# Mutating an antibody Fv against a lactonase family protein

The target is a lactonase family protein from Altererythrobacter sp. BO-6.

Target sequence: MPSTDVITGSLFVANKRGNSLSLIDLATGEETNRVDSCANPHELATSPDGQHVALACYGGTTVDIFRTGDLSKVKSIELGANARPHGIVWQQDEAIGRDTIFVTAEGRQSAFAIDYPLAPQPDITEISTSQRGSHMIAVSPDGSFAWTMNLGSGTVTLLDTGDARAVRSQEIGIEPEGDFNCAGRLDPLGFGTWFRQSVRARSNDARNS

Starting heavy (HC) and light (LC) chains, each numbered sequentially: VH: EVQLQESGPSLVKPSQTLSLTCSVTGDIVSHRRWSWIRKFPGNKLEYMGYIEISGSTYYHPSLKSRISITRDTSKNQYYLQLNSVTTEDTATYYCARHPGDYWGQGTSVTVSS VL: DIVLTQSPATLSVTPGDSVSLSCRASQSIDEYLHWYQQKSHESPRLLIKYADIRASGIPSRFSGSGSGTDFTLSINSVETEDFGMYFCQQVYTYHSTFGGGTKLEIK

All structures and outcomes described here were predicted by computation, and none was measured in an assay.

## Round 1: HC Ile53Val and LC Thr93Glu

With HC Ile53Val and LC Thr93Glu, the design outperformed the starting antibody in silico. Valine, one carbon shorter than isoleucine, kept the hydrophobic contact of CDR-H2 with target Phe112 and Ile124. LC Glu93, like the threonine before it, only grazed target Gln121. Elsewhere, LC Tyr94 settled against Gln121, while LC Ile53 left target Tyr116. Neither mutation could be credited alone, and both were carried forward.

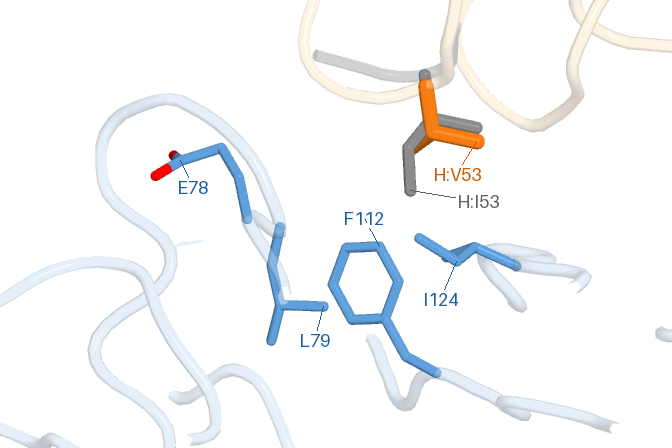
HC Ile53Val near target Phe112 and Ile124, with the old side chain in gray, the new one in orange and target residues in blue. Only one of the repeated predictions is pictured each time, with dashes for its possible hydrogen bonds; the text follows the consensus of the predictions, so the two can differ.

## Round 2: HC Arg32His and LC Glu31Trp

HC Arg32His and LC Glu31Trp were predicted to diminish binding sharply. The long arginine in CDR-H1 had lain against target Thr125, whereas histidine only brushed Ile124 and Thr125. LC Trp31 reached target Tyr116, where glutamate had made no steady contact, and HC His98 gained a hydrogen bond to target Asp123. Losing the arginine's reach may have outweighed these gains, though the bulky tryptophan could also have been responsible. The pair was dropped.

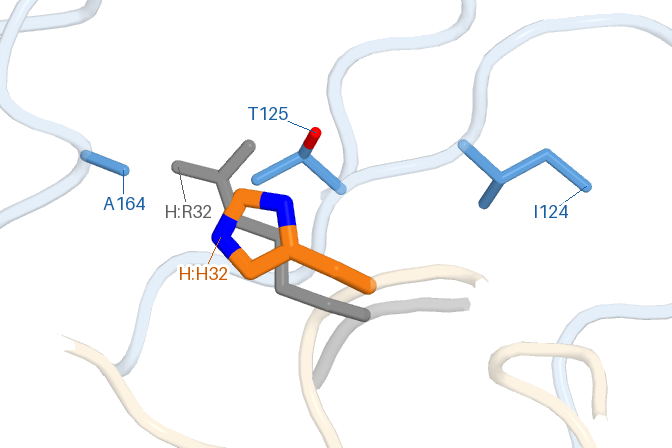
HC Arg32His beside target Ile124 and Thr125.

## Round 3: LC Glu31Lys and LC Tyr94Phe

Combining LC Glu31Lys with LC Tyr94Phe left predicted binding about the same. Neither glutamate nor lysine at LC 31 engaged the target steadily, which may explain why a charge reversal was tolerated. Without its hydroxyl, the ring at LC 94 made only a faint contact with target Gln121. The round 1 design remained the best so far.

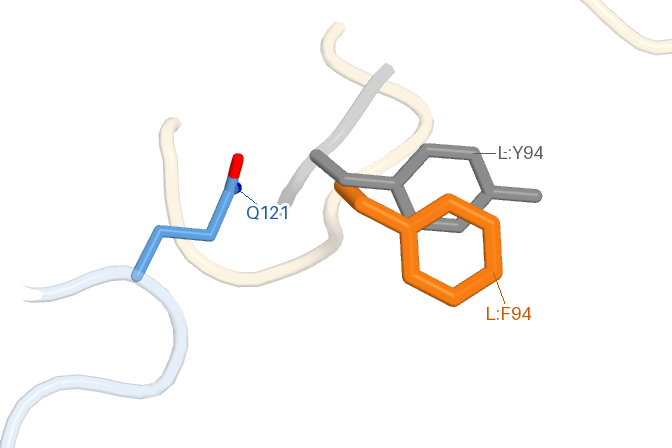
LC Tyr94Phe beside target Gln121.

## Round 4: HC Val53Ile and LC Tyr94Asn

The modelled interface deteriorated with HC Val53Ile and LC Tyr94Asn. The restored isoleucine still met target Phe112 and Ile124, and LC Asn94 replaced tyrosine's packing with a hydrogen bond to target Gln121. However, two other hydrogen bonds disappeared, from HC Arg33 to the backbone of target Pro122 and from HC Tyr50 to Gln121. One new bond apparently did not repay those losses, and neither mutation was kept.

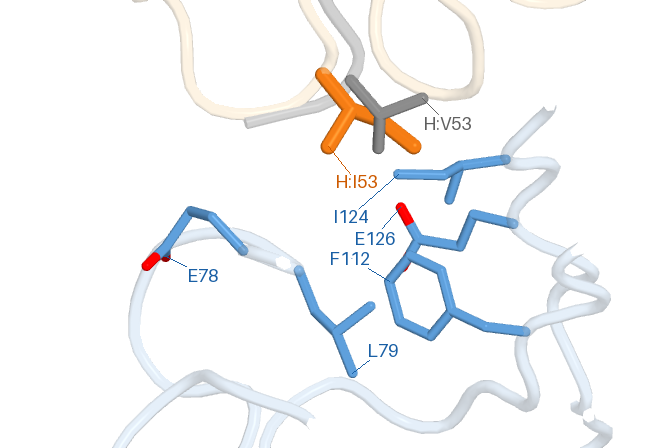
HC Val53Ile near target Phe112 and Ile124.

## Round 5: LC Glu31Val and LC Tyr32Asn

LC Glu31Val and LC Tyr32Asn made the antibody far less likely to bind, by the model. The tyrosine in CDR-L1 had rested on target Ala119 and Pro120, a nonpolar surface well suited to an aromatic ring. The variant could not be placed reliably on the target and was discarded. Since LC Glu31 had lacked a steady contact, loss of the ring was the likelier cause.

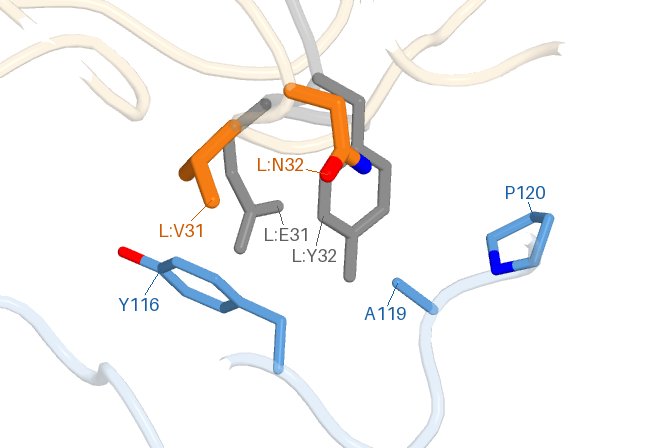
LC Tyr32Asn and LC Glu31Val with target Tyr116, Ala119 and Pro120.

## Round 6: HC Arg33Gln and LC Val91Leu

Together, HC Arg33Gln and LC Val91Leu were predicted to boost binding. The shorter, neutral glutamine preserved arginine's hydrogen bond to the backbone of target Pro122 and added packing against Ile124. LC Leu91 lightly touched target Pro120 as well as Gln121.

Around them, HC His98 bonded to the Gln121 backbone, and HC Tyr50 traded its hydrogen bond to Gln121 for packing. LC Ile53 regained target Tyr116, while LC Tyr92 loosened from Pro120. Glutamine's double role offered a plausible, though unisolated, explanation. This became the best design so far.

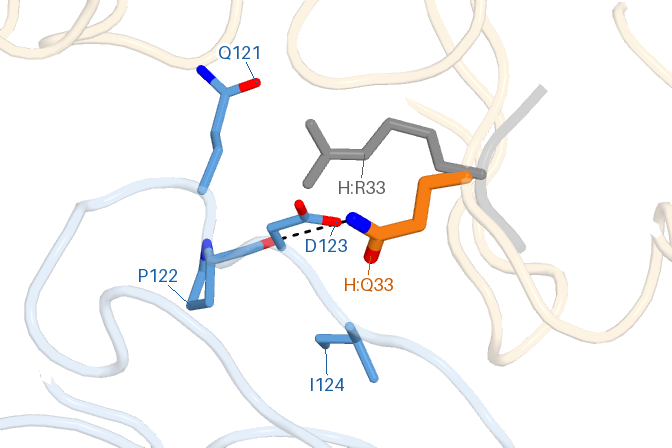
HC Arg33Gln alongside target Gln121, Pro122, Asp123 and Ile124.

## Round 7: HC Tyr50Asn and LC Tyr50Phe

Introducing HC Tyr50Asn and LC Tyr50Phe was expected to hurt. LC Phe50 still lay against target Tyr116, but the small HC Asn50 scarcely reached target Gln121. HC Gln33 lost its hold on both Pro122 and Ile124 of the target, and LC Glu93 lost a backbone hydrogen bond to Gln121. The HC ring may therefore have supported neighbouring contacts. Both tyrosines were retained.

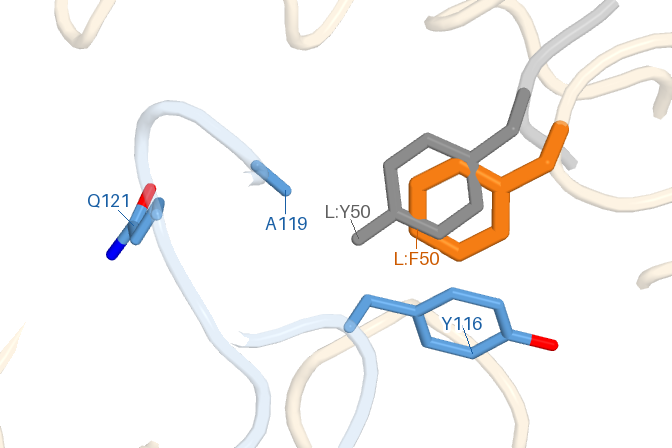
LC Tyr50Phe with target Tyr116, Ala119 and Gln121.

## Round 8: HC Glu52Asp and LC Tyr92Gly

HC Glu52Asp and LC Tyr92Gly improved the modelled interface. Their own contacts did not explain why: neither acid at HC 52 engaged the target steadily, and both residues at LC 92 only skimmed target Pro120.

Nearby, HC Pro99 packed against target Asp123, LC Leu91 closed on target Gln121, and HC His98 moved its hydrogen bond from that glutamine's backbone to its side chain. LC Ile53 and LC Tyr94 lost their packing on target Tyr116 and Gln121, respectively. A flexible glycine may have let CDR-L3 settle differently. Both mutations joined the best design so far.

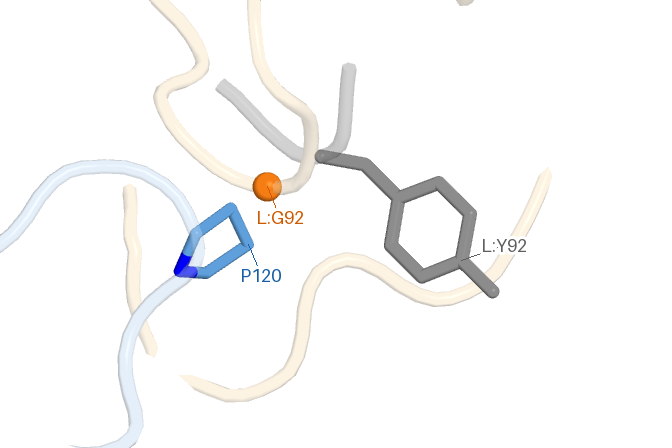
LC Tyr92Gly near target Pro120.

## Round 9: HC His31Gly and LC Tyr32Glu

The variant carrying HC His31Gly and LC Tyr32Glu underperformed severely in silico. HC His31 had packed against target Glu126 and made two hydrogen bonds with its backbone, one through its own main chain. Glycine removed that side chain, while glutamate put a charge in place of the ring that had covered target Ala119 and Pro120. No dependable binding arrangement emerged. Either change could have been responsible, and both were abandoned.

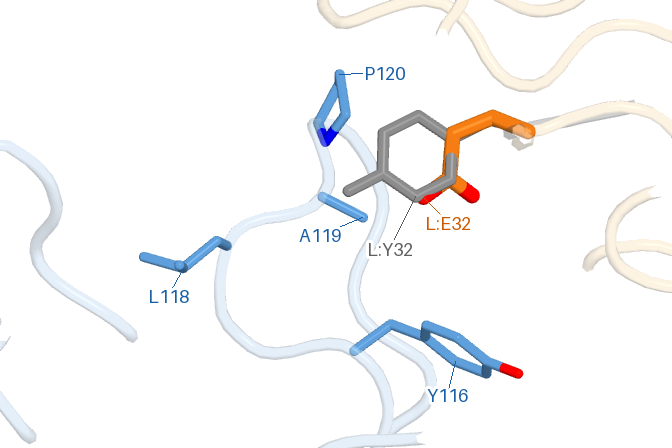
LC Tyr32Glu, laid onto the earlier design's pose, with target Tyr116, Leu118, Ala119 and Pro120.

## Round 10: LC Ile53Val and LC Tyr94Asp

By the model, LC Ile53Val and LC Tyr94Asp left the antibody about as likely to bind. LC Ile53 by now rested on target Ile96, and valine preserved that hydrophobic contact. Aspartate, like tyrosine, stayed at the fringe of target Pro120 and Gln121. LC His95 gained a backbone hydrogen bond to Gln121 without evident benefit, so the round 8 design stood.

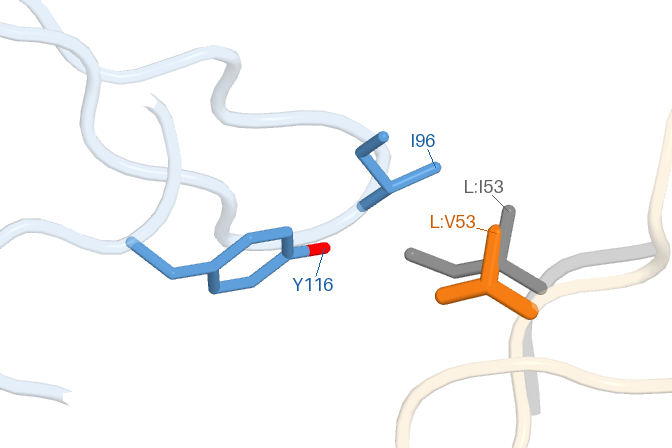
LC Ile53Val near target Ile96 and Tyr116.

## Round 11: LC Glu93Thr and LC Tyr94Asn

LC Glu93Thr with LC Tyr94Asn was expected neither to help nor to hurt. LC 93 bonded to target Gln121 through its backbone, which threonine supplied just as glutamate had. LC Asn94 remained marginal to target Pro120 and Gln121. The pair was not adopted, but its neutrality hinted that HC 53 had mattered more in rounds 1 and 4, although the surrounding sequence had since changed.

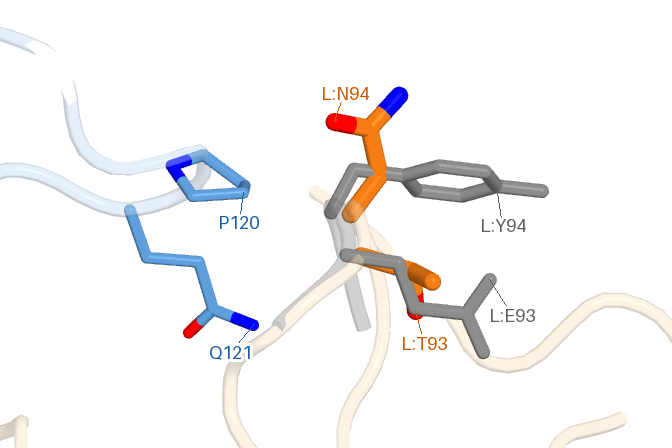
LC Glu93Thr and LC Tyr94Asn beside target Pro120 and Gln121.

## Round 12: HC Ser54Glu and LC Ile53Thr

Predicted binding fell steeply with HC Ser54Glu and LC Ile53Thr. The serine had fitted against target Glu78 and Leu79, whereas glutamate kept only Glu78, probably an unfavorable meeting of two acids. LC Thr53 still touched target Ile96. HC Val53 lost target Phe112, LC Ser96 lost its hydrogen bond to target Gln121, and LC Lys49 approached the similarly charged target Arg98. A new bond from HC Gln33 to the backbone of target Ile124 did not compensate, and the variant was set aside.

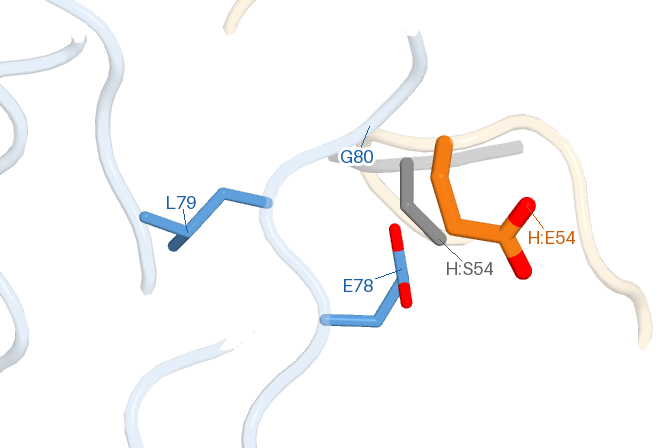
HC Ser54Glu next to target Glu78, Leu79 and Gly80.

## Round 13: HC Ser30Ala and HC Tyr50Ser

HC Ser30Ala and HC Tyr50Ser underperformed the best design so far in silico. HC 30 stayed in slight contact with target Glu126, while HC Ser50 exchanged the ring's packing on target Gln121 for a hydrogen bond. HC His98 shifted toward target Asp123 and lost its bond to Gln121, LC Leu91 loosened from Gln121, and HC Gln33 left target Ile124. As in round 7, a small residue at HC 50 seemed to unsettle its neighbours. Neither mutation was retained.

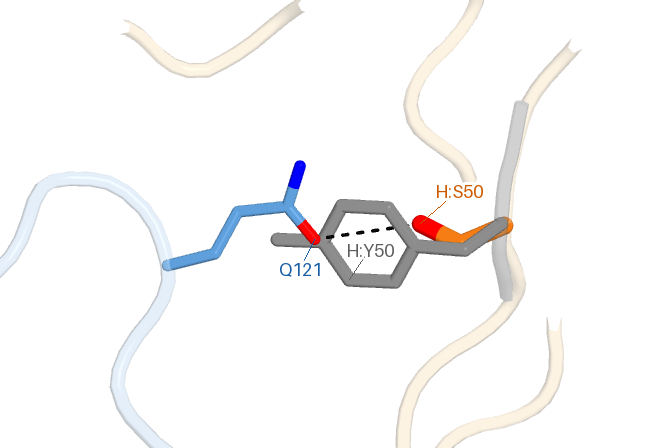
HC Tyr50Ser beside target Gln121.

## Round 14: HC Tyr50Asp and LC Tyr32Glu

Pairing HC Tyr50Asp with LC Tyr32Glu was expected to hurt greatly. Acids replaced the rings that had covered target Gln121 and the adjacent Ala119 and Pro120, and the antibody's position became uncertain. The pair was rejected. All three variants lacking LC Tyr32 had now behaved this way, implicating that ring, although it was never changed alone.

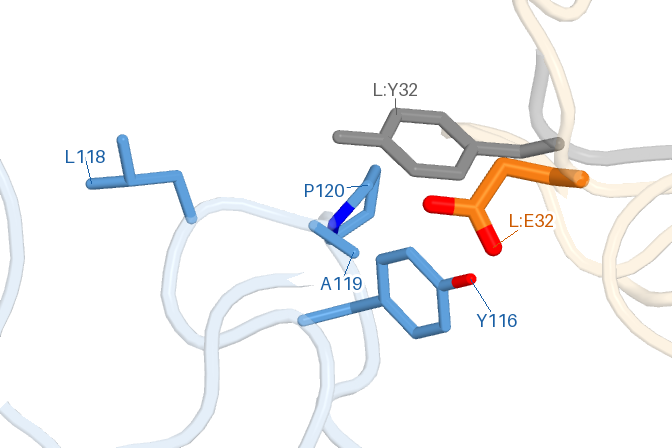
LC Tyr32Glu with target Tyr116, Leu118, Ala119 and Pro120.

## Round 15: HC Ser54Gly and LC Tyr50Asp

HC Ser54Gly and LC Tyr50Asp were predicted to diminish binding. Glycine gave up serine's packing, merely grazing target Glu78, Leu79 and Gly80. LC Asp50 still contacted target Tyr116, but offered it no aromatic surface. LC Tyr94 gained target Pro120, yet HC Pro99 left target Asp123 and LC Lys49 again neared target Arg98. Poorer packing at either mutated site could have contributed, and both mutations were dropped.

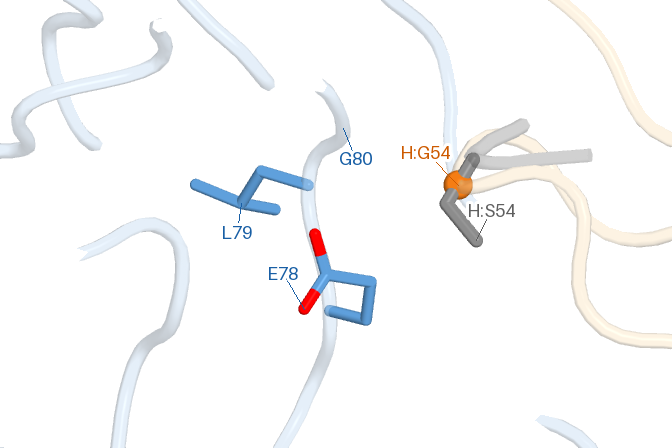
HC Ser54Gly next to target Glu78, Leu79 and Gly80.

## The final design

The round 8 design was the best overall, far outperforming the start in silico, with a confidently predicted interface. It carried HC Arg33Gln, Glu52Asp and Ile53Val, together with LC Val91Leu, Tyr92Gly and Thr93Glu.

Final sequences: VH: EVQLQESGPSLVKPSQTLSLTCSVTGDIVSHRQWSWIRKFPGNKLEYMGYIDVSGSTYYHPSLKSRISITRDTSKNQYYLQLNSVTTEDTATYYCARHPGDYWGQGTSVTVSS VL: DIVLTQSPATLSVTPGDSVSLSCRASQSIDEYLHWYQQKSHESPRLLIKYADIRASGIPSRFSGSGSGTDFTLSINSVETEDFGMYFCQQLGEYHSTFGGGTKLEIK

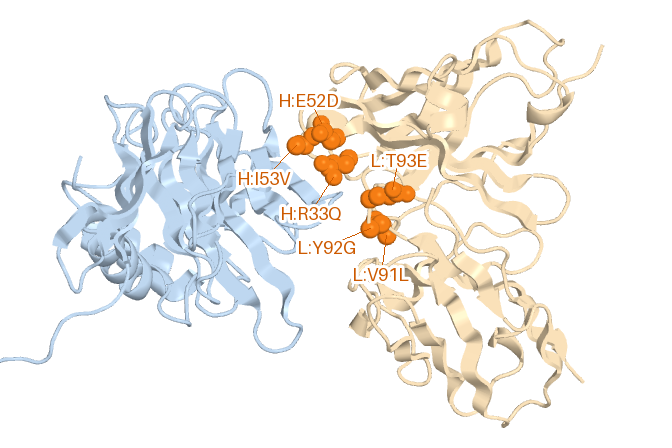
The final complex, with the target in pale blue, the antibody in pale orange and side chains differing from the start as orange spheres.

## What this target wants from a binder

The predictions favored a binder that gripped the target's loop and strand from Ala119 to Glu126, though paired mutations left each position's role an inference. Along the strand and the end of the loop, they favored HC His31 at target Glu126, the long HC Arg32 at Thr125, and a neutral hydrogen-bonding HC Gln33 at Pro122 and Ile124. In the loop, they favored aromatic rings at LC 32, over target Ala119 and Pro120, and at HC 50, against Gln121. That glutamine was also held by HC His98, LC Leu91, LC Ser96 and the LC 93 backbone, with HC Pro99 on target Asp123.

At the edges, the model preferred a compact hydrophobic HC Val53 against target Phe112 and Ile124, a small neutral HC Ser54 by target Glu78, and a ring at LC 50 against target Tyr116. LC 92 needed no side chain, and LC 93 and 94 tolerated several in the final design. The changes to avoid, by these predictions, were replacing the loop-facing tyrosines with small polar or acidic residues, shortening HC Arg32, and placing an acid beside target Glu78.